A tyrosine on the target's last strand stands out at this site, lying among hydrophobic side chains where the binder's CDR3 loop settles. The target is a META domain-containing protein from Pedobacter chinensis, possibly just one domain of it, and the binder is a 116-residue nanobody. All the structures and binding effects here are computed, and however reasonable they look, none has been measured.

Target sequence: MTLSLLSCRKDKDDDKLNLYEGTWEMKSSVNGLNGVRTDYSSGNGNIIILSGSSYEIFSNHQPVTKGTFQIVQETSILTNAMKNRIIYDNSSDVRTFIEKKDNNLTLFIDAYDGPSTIYVKK

Starting nanobody: EVQLVESGGGLVQAGGSLRLSCAASGSDVSTNEVGWYRQAPGKQRVVVASIDSDDEPVYSNSVKGRFTISRDNAKNTVYLQMNSLKPEDTAVYYCWLLRPFAMAYWGQGTQVTVSS

Backbone model:
């Protein structure tokens, strides 16, 4: 693995970081086991702010955590296709995938019957 | 740093029981969704049970009525009581903790082997 190839990919990864920039408030969640959807009212205060390569998370209007994130492409077991994965704080944890469509952001865990959550841009 | 350590796996005959434990540190089990998933040899990972901050458990159809998820908030520990075990339950079991915005963590896993 050469440093120059990683540098080129970092430039592309910066463009993907811009794709998700914004303030995102929780809109709904779906439990993967039973399909039950929970809806959240506007102004609920469950927010992630994505800015540059940094994130800050609020729960019920209170700051919870902040740190850095990366966007990389990996193959999802749910789709068997390359998708954008968000990695918080250089963690090698459970694979969380991120998708944006219009003003909606969907985060889901890459496991059969895993949970998903939809956020709306504020 | 969130850490999850599973224990309680082992070899058991069909019809038997096991109780799995998952000790958490760096995040509270009381305020997050926690759960268990398993991965059998040659298969993909699948969620089998979860419990949210409202203490509402949900189970996959394959384990409903046989497995019970619970937590002890004072010990910051999640449990999976597995009864009426079947050979098809043989897998590595992982607990997971889901912080907001799909920040998920899993442990190293504990092996459950159910012999016929």
């Amino acid at each position: 693995m050469t440093l120059s190839l990683l540098s080129c990919r970092k430039d592309k990864d910066d463009d993907k970081l811009n794709l998700y920039e914004g303030t995102w408030e929780m809109k709904s969640s779906v439990n993967g086991l039973n399909g039950v959807r929970t809806d959240y009212s506007s102004g609920n205060g469950n927010i992630i702010i994505l800015s540059g390569s940094s994130y800050e998370i609020f729960s019920n209007h209170q700051p919870v955590t902040k740190g850095t994130f990366q966007i990389v492409q990996e193959t999802s077991i749910l789709t068997n296709a390359m998708k954008n994965r968000i990695i918080y704080d250089n963690s090698s944890d459970v694979r969380t995938f991120i998708e944006k469509k219009d003003n909606n952001l969907t985060l889901f865990i890459d496991a059969y019957d895993g949970p998903s959550t939809i956020y709306v841009k504020k | 740093e969130v850490q999850l350590v599973e224990s309680g796996g082992g070899l058991v005959q069909a019809g038997g029981s096991l109780r799995l434990s998952c000790a958490a540190s760096g995040s509270d089990v009381s305020t997050n969704e926690v759960g268990w998933y398993r991965q059998a040899p040659g298969k993909q990972r699948v969620v089998v049970a979860s419990i949210d901050s409202d203490d509402e458990p949900v189970y996959s159809n394959s384990v409903k009525g046989r497995f019970t998820i619970s937590r002890d908030n004072a010990k910051n520990t999640v449990y999976l009581q597995m009864n009426s075990l079947k050979p098809e339950d043989t897998a590595v079991y992982y607990c997971w903790l889901l912080r907001p915005f799909a920040m998920a963590y899993w442990g190293q896993g504990t092996q459950v082997t159910v012999s016929s």

Numbering runs sequentially along each chain, with no antibody scheme. At the start, CDR3 lies against target Tyr55, Ile57, Tyr88, Ile109, Pro115 and that tyrosine, Tyr119, while CDR2 meets target Asn31, Leu33 and Asn34. Each design is compared with the parent sequence, meaning the best one so far. Edited residues always belong to the binder.

## Design 1: positions 58 and 104

With Val58 to Trp and Ala104 to Ser, predicted affinity falls sharply. In the parent sequence, Val58 rests against target Asn31, Leu33 and Asn34, and Ala104 against target Val94 and Ile109. The edited binder cannot be placed reliably, so there are no new contacts to interpret and neither edit can be singled out.

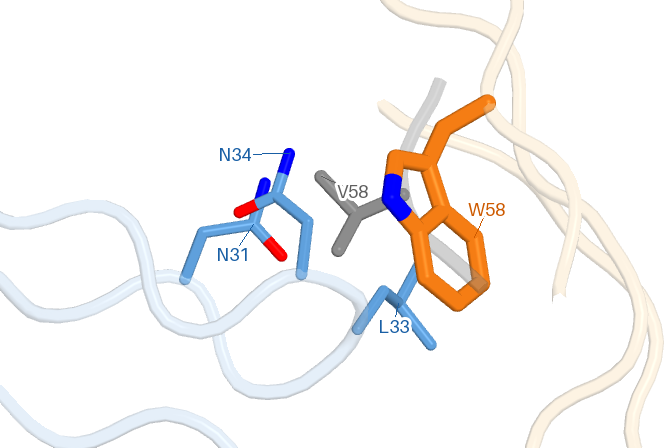
Val58 to Trp near target Asn31, Leu33 and Asn34, with the old side chain gray, the new one orange and target residues blue. Each close-up shows one of several predicted models, with close polar atoms joined by dashes; the text follows the consensus of the predictions, so the two can differ.

## Design 2: position 58

Val58 to Ala increases predicted affinity. Alanine keeps the contact with target Leu33 and gives up Asn31 and Asn34. A branched hydrocarbon may fit poorly beside those polar amides, whereas a methyl is enough to reach the leucine. Ala58 enters the parent sequence.

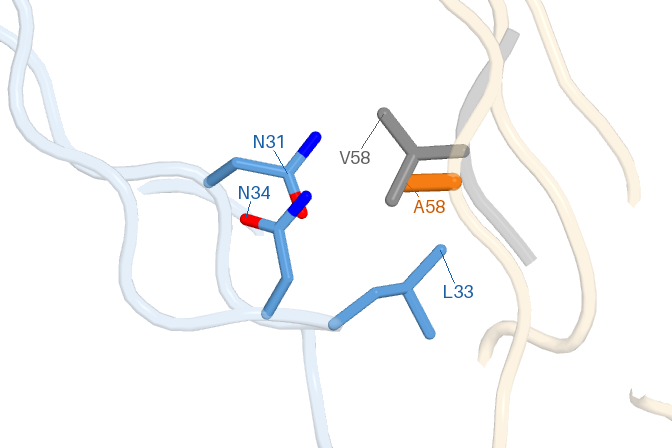
Val58 to Ala beside target Asn31, Leu33 and Asn34.

## Design 3: position 100

Predicted affinity rises with Pro100 to Lys. Proline only grazes target Met26, Ile57 and Tyr119, while lysine lies against target Ser59 and Val64. Its reach and freer backbone probably help, even though binder Leu98 and Phe101 lose some contacts as the loop adjusts. Lys100 is kept.

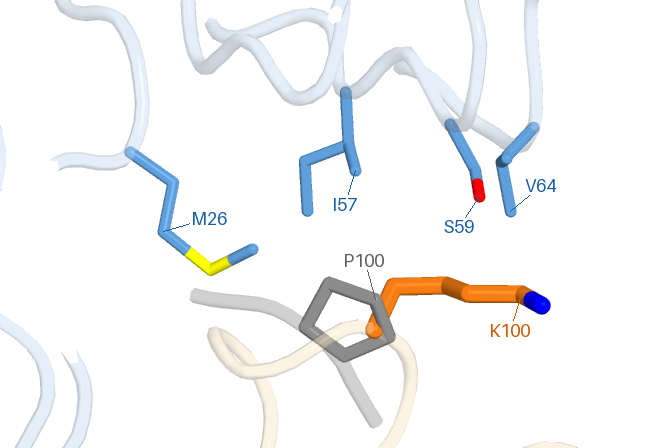
Pro100 to Lys with target Met26, Ile57, Ser59 and Val64.

## Design 4: positions 98 and 105

Leu98 to Gly together with Tyr105 to Phe brings a large decrease in predicted affinity. Leucine covers target Pro115, and glycine holds no lasting contact. Either ring at 105 just brushes target Val94. The missing leucine is the likelier cause, although the pair is not separated.

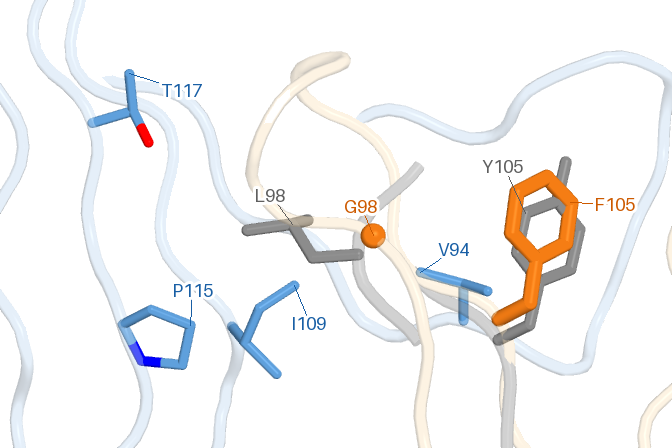
Leu98 to Gly and Tyr105 to Phe with target Val94, Ile109, Pro115 and Thr117.

## Design 5: position 105

On its own, Tyr105 to Arg lowers predicted affinity. Tyrosine skims target Val94, and arginine adds only faint contact with target Asp89 and Ser91, forming no salt bridge. The contacts do not really explain the loss, and Tyr105 stays.

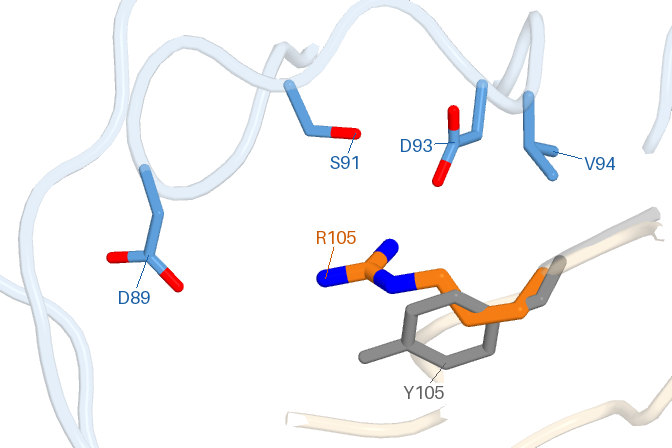
Tyr105 to Arg near target Asp89, Ser91, Asp93 and Val94.

## Design 6: positions 96 and 101

Combining Trp96 to Met with Phe101 to Gly raises predicted affinity. Methionine sits on target Pro115 as tryptophan does. Glycine gives up the ring's contacts with target Met26 and Thr117 and a backbone hydrogen bond to Tyr119, but retains the one to Thr117.

In the framework, binder Tyr37 reaches target Ala111, while binder Arg45 loses its contacts, including a close approach to the like-charged target Arg95. Less bulk may let the binder settle more comfortably. Both edits carry forward and share the credit.

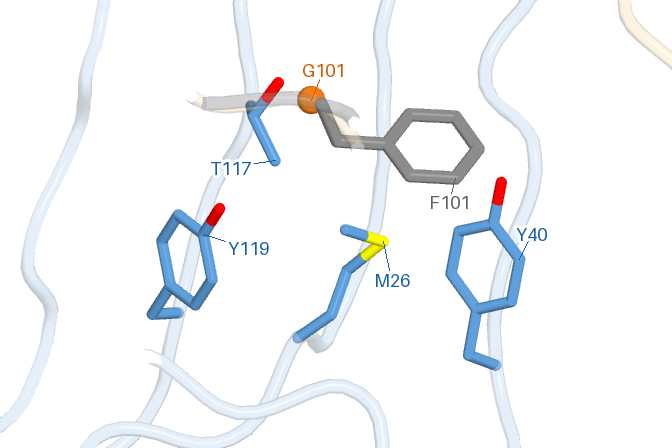
Phe101 to Gly with target Met26, Tyr40, Thr117 and Tyr119.

## Design 7: position 104

Predicted affinity decreases with Ala104 to Trp. Alanine touches target Val94, while the indole also spreads across Thr96, Leu107, Phe108, Ile109 and Pro115. Binder Met96 comes off target Pro115, suggesting that the ring wins its extra surface by displacing a neighbor.

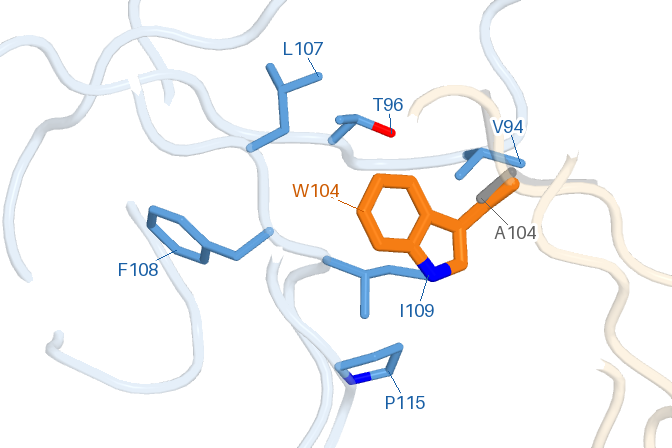
Ala104 to Trp among target Val94, Thr96, Leu107, Phe108, Ile109 and Pro115.

## Design 8: positions 102 and 105

When Ala102 to Leu accompanies Tyr105 to Phe, predicted affinity falls steeply. The backbone hydrogen bond at 102 switches from target Tyr88 to Thr96, and leucine presses against target Leu107, Phe108, Ile109 and Ser116. Phe105 drifts off target Val94, and binder Met96 and Lys100 lose contacts. Leucine may be forcing the loop aside, but Phe105 is in design 4 too and could contribute.

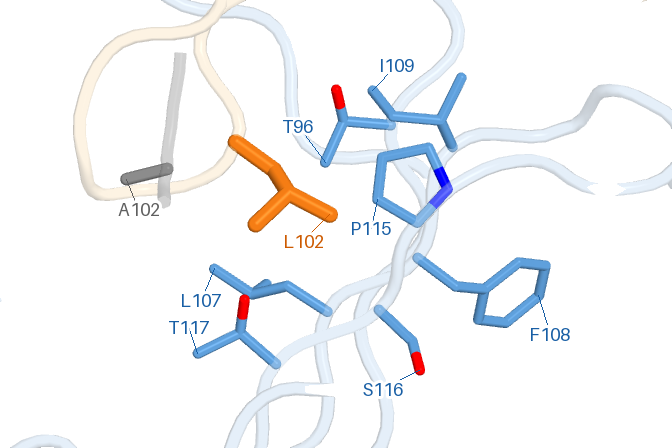
Ala102 to Leu with target Thr96, Leu107, Phe108, Ile109 and Ser116.

## Design 9: position 103

Met103 to Ser causes a large fall in predicted affinity. Methionine nestles among target Tyr55, Ile57 and Tyr88, whereas serine hardly reaches Ile57. A flexible, nonpolar chain suits such an aromatic and aliphatic patch, and a short hydroxyl side chain presumably leaves it unfilled.

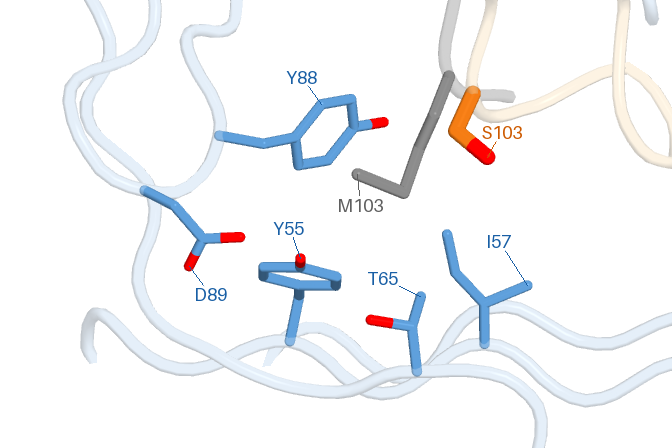
Met103 to Ser with target Tyr55, Ile57, Thr65 and Tyr88.

## Design 10: position 101

Gly101 to Tyr decreases predicted affinity. Tyrosine preserves glycine's backbone hydrogen bond to target Thr117, adds one to Tyr119, and lies against target Met26, Ser29 and Thr117. These gains do not account for the result, though the loop may need glycine's conformational freedom.

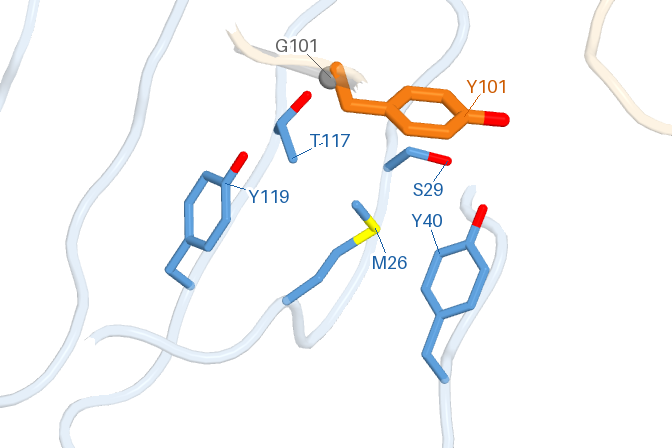
Gly101 to Tyr near target Met26, Ser29, Thr117 and Tyr119.

## Design 11: position 96

Predicted affinity is essentially unchanged by Met96 to Phe. The ring makes lighter contact with target Pro115 than methionine does, and binder Tyr37 leaves target Ala111. Binder Arg45 gains a salt bridge to target Asp110 but also nears target Arg95 again. These shifts may cancel out, and the parent sequence keeps Met96.

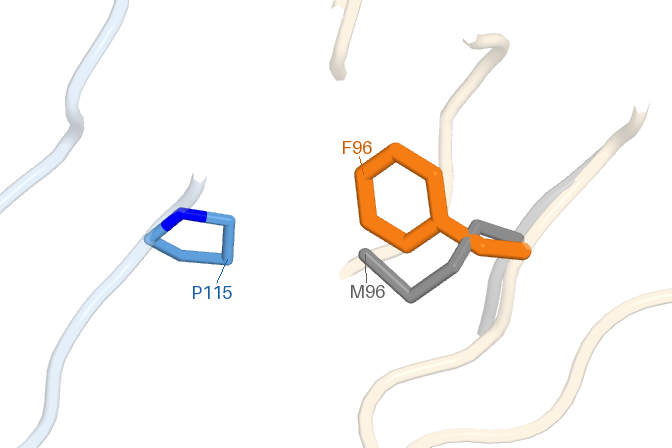
Met96 to Phe beside target Pro115.

## Design 12: positions 59 and 104

With Tyr59 to Phe and Ala104 to Gly, predicted affinity increases. Either ring at 59 only grazes target Leu33, and glycine loosens the contact with target Val94. Binder Met96 moves from target Pro115 to Ile109, which binder Leu98 now reaches too. Removing the methyl may make room for them, though neither edit is tested alone. Both are kept.

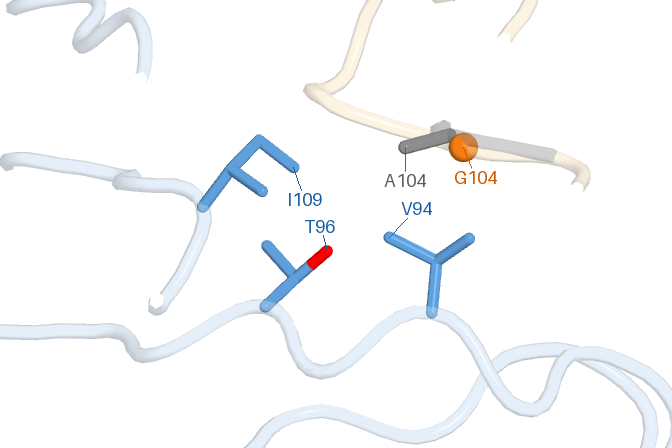
Ala104 to Gly with target Val94, Thr96 and Ile109.

## Design 13: position 101

In this updated parent sequence, Gly101 to Tyr lowers predicted affinity. Both residues form backbone hydrogen bonds to target Tyr88 and Tyr119. The ring now lies among target Met26, Asn46, Ile47, Ile48, Ile57 and Tyr119 and bonds to the backbone of Ile47 and Phe58, while binder Met103 loses target Thr65. Tyrosine thus trails glycine in two different placements, which points to a preference of the loop itself.

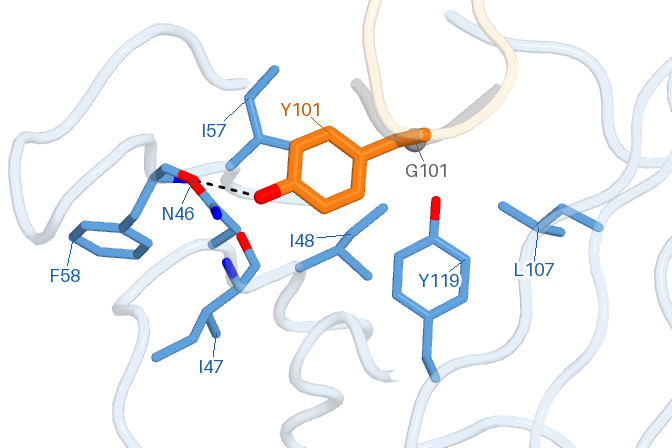
Gly101 to Tyr with target Asn46, Ile47, Ile48, Ile57, Phe58 and Tyr119.

## Design 14: position 50

Predicted affinity falls when the edit is Ser50 to Lys. Both side chains hydrogen-bond to target Asn31, and lysine also leans on Asn31 and Leu33. No contact is lost, so the cost may come from confining a long, charged chain where a small hydroxyl already serves.

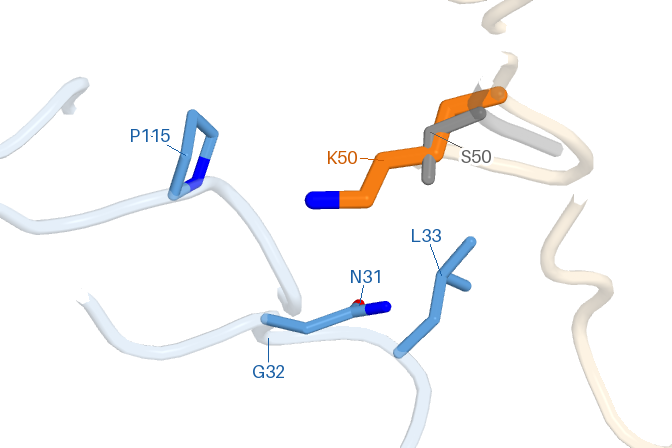
Ser50 to Lys near target Asn31, Gly32, Leu33 and Pro115.

## Design 15: positions 100 and 104

Lys100 to Trp plus Gly104 to Leu decreases predicted affinity greatly. Position 100 trades target Met26 for Ile57, Val64 and Thr65. Leucine goes beyond glycine's light touch on target Val94 to cover Val94 and Ile109, while binder Met96 and Leu98 both lose Ile109. This resembles the displacement in design 7, although Trp100 may share the blame.

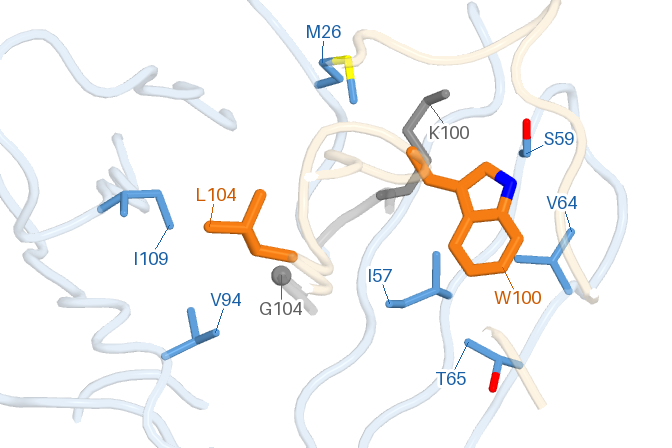
Lys100 to Trp and Gly104 to Leu with target Met26, Ile57, Val64, Thr65, Val94 and Ile109.

## Design 16: position 99

After Arg99 to Val, predicted affinity rises. Arginine skims target Val64 and Thr65, and valine just Val64, so the benefit is probably indirect. Binder Lys100 gains target Asn46 and Ile57, and binder Glu33 reaches target Pro115, although some backbone hydrogen bonds at 101 and 102 disappear. A beta-branched residue may help shape the loop. Val99 joins the parent sequence.

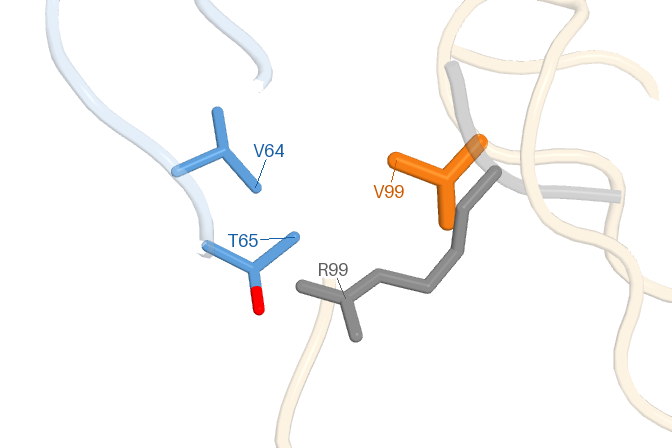
Arg99 to Val beside target Val64 and Thr65.

## Design 17: positions 33 and 100

The pairing of Glu33 to Ile and Lys100 to Asn reduces predicted affinity. Isoleucine fails to hold glutamate's contact with target Pro115. Asparagine stays on target Asn46 and Ile57 but swaps lysine's hydrogen bond to Ser59 for bonds to the backbone of Ile47 and Phe58. Binder Gly101 also loses its bond to target Tyr119. Either edit could be responsible.

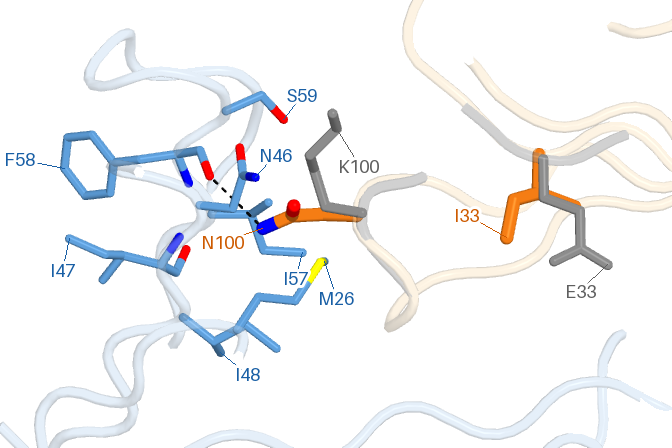
Lys100 to Asn and Glu33 to Ile with target Asn46, Ile47, Ile57, Phe58 and Ser59.

## Design 18: positions 58 and 103

Predicted affinity falls a long way with Ala58 to Leu and Met103 to Trp. Leucine extends past target Leu33 to Asn31 and Asn34, restoring the contacts shed in design 2. Tryptophan keeps target Ile57 and Tyr88 but exchanges Tyr55 for Thr65, and binder Glu33, Met96 and Lys100 each lose contact with part of the site. Excess bulk is plausible at either position.

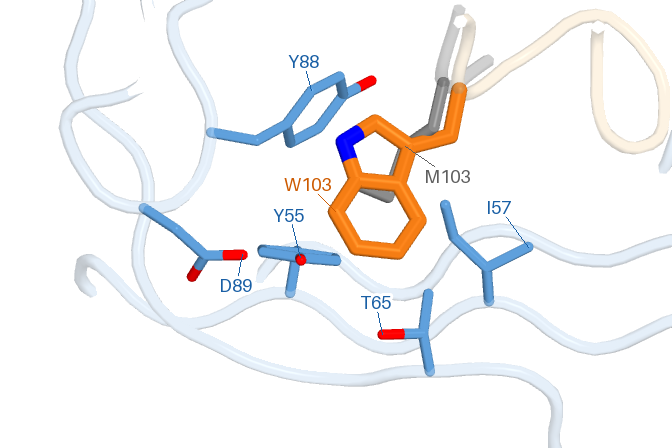
Met103 to Trp with target Tyr55, Ile57, Thr65 and Tyr88.

## Design 19: position 96

Met96 to Gly produces a large decrease in predicted affinity. Methionine rests on target Ile109, while glycine makes no stable contact, and binder Lys100 slips off target Asn46. Since phenylalanine is tolerated in design 11, the position seems to need hydrophobic volume more than methionine specifically.

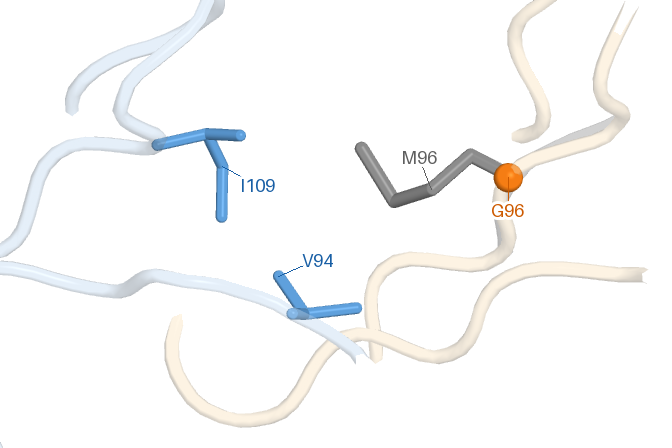
Met96 to Gly near target Val94 and Ile109.

## What the predictions favor

The best overall is design 16, which carries Val58 to Ala, Tyr59 to Phe, Trp96 to Met, Arg99 to Val, Pro100 to Lys, Phe101 to Gly and Ala104 to Gly. Its predicted affinity is far above that of the starting nanobody, and its interface is modelled with confidence.

Final sequence: EVQLVESGGGLVQAGGSLRLSCAASGSDVSTNEVGWYRQAPGKQRVVVASIDSDDEPAFSNSVKGRFTISRDNAKNTVYLQMNSLKPEDTAVYYCMLLVKGAMGYWGQGTQVTVSS

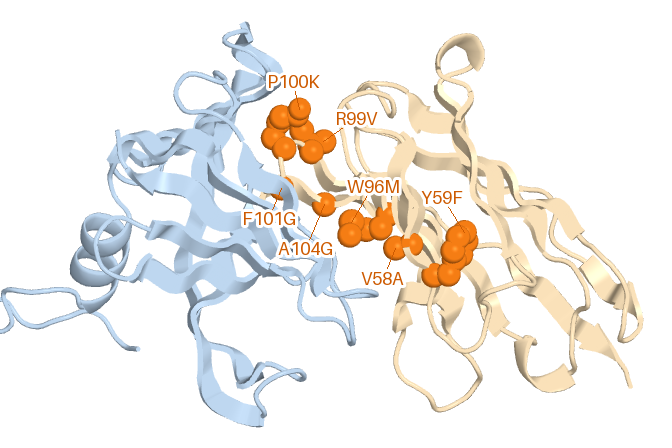
The final complex, with the target pale blue, the binder pale orange and side chains that differ from the start as orange spheres.

The predictions favor a CDR3 with a few hydrophobic anchors. Binder Met103 fills the patch at target Tyr55, Ile57 and Tyr88, while Met96 and Leu98 cover target Ile109, with Leu98 also on Pro115. Binder Lys100 lies along target Asn46 and Ile57 and hydrogen-bonds to Ser59, and valine is preferred to arginine at 99.

Between the anchors, small residues do best: Gly101 and Ala102 bond through their backbones to target Tyr119 and Tyr88, and Gly104 appears to leave its neighbors room. CDR2 likewise favors small side chains, with Ser50 bonding to target Asn31 and Ala58 touching Leu33. Framework Val47 and Trp106 complete the edges, at target Leu33 and Asp113 and at Asp93 and Val94 respectively.

On these predictions, avoid cutting the anchors down to glycine or serine, placing arginine at 105, or adding bulk at 50, 58, 101, 104 and probably 102. Larger side chains there touch more of the target, yet the designs carrying them are predicted to bind less well.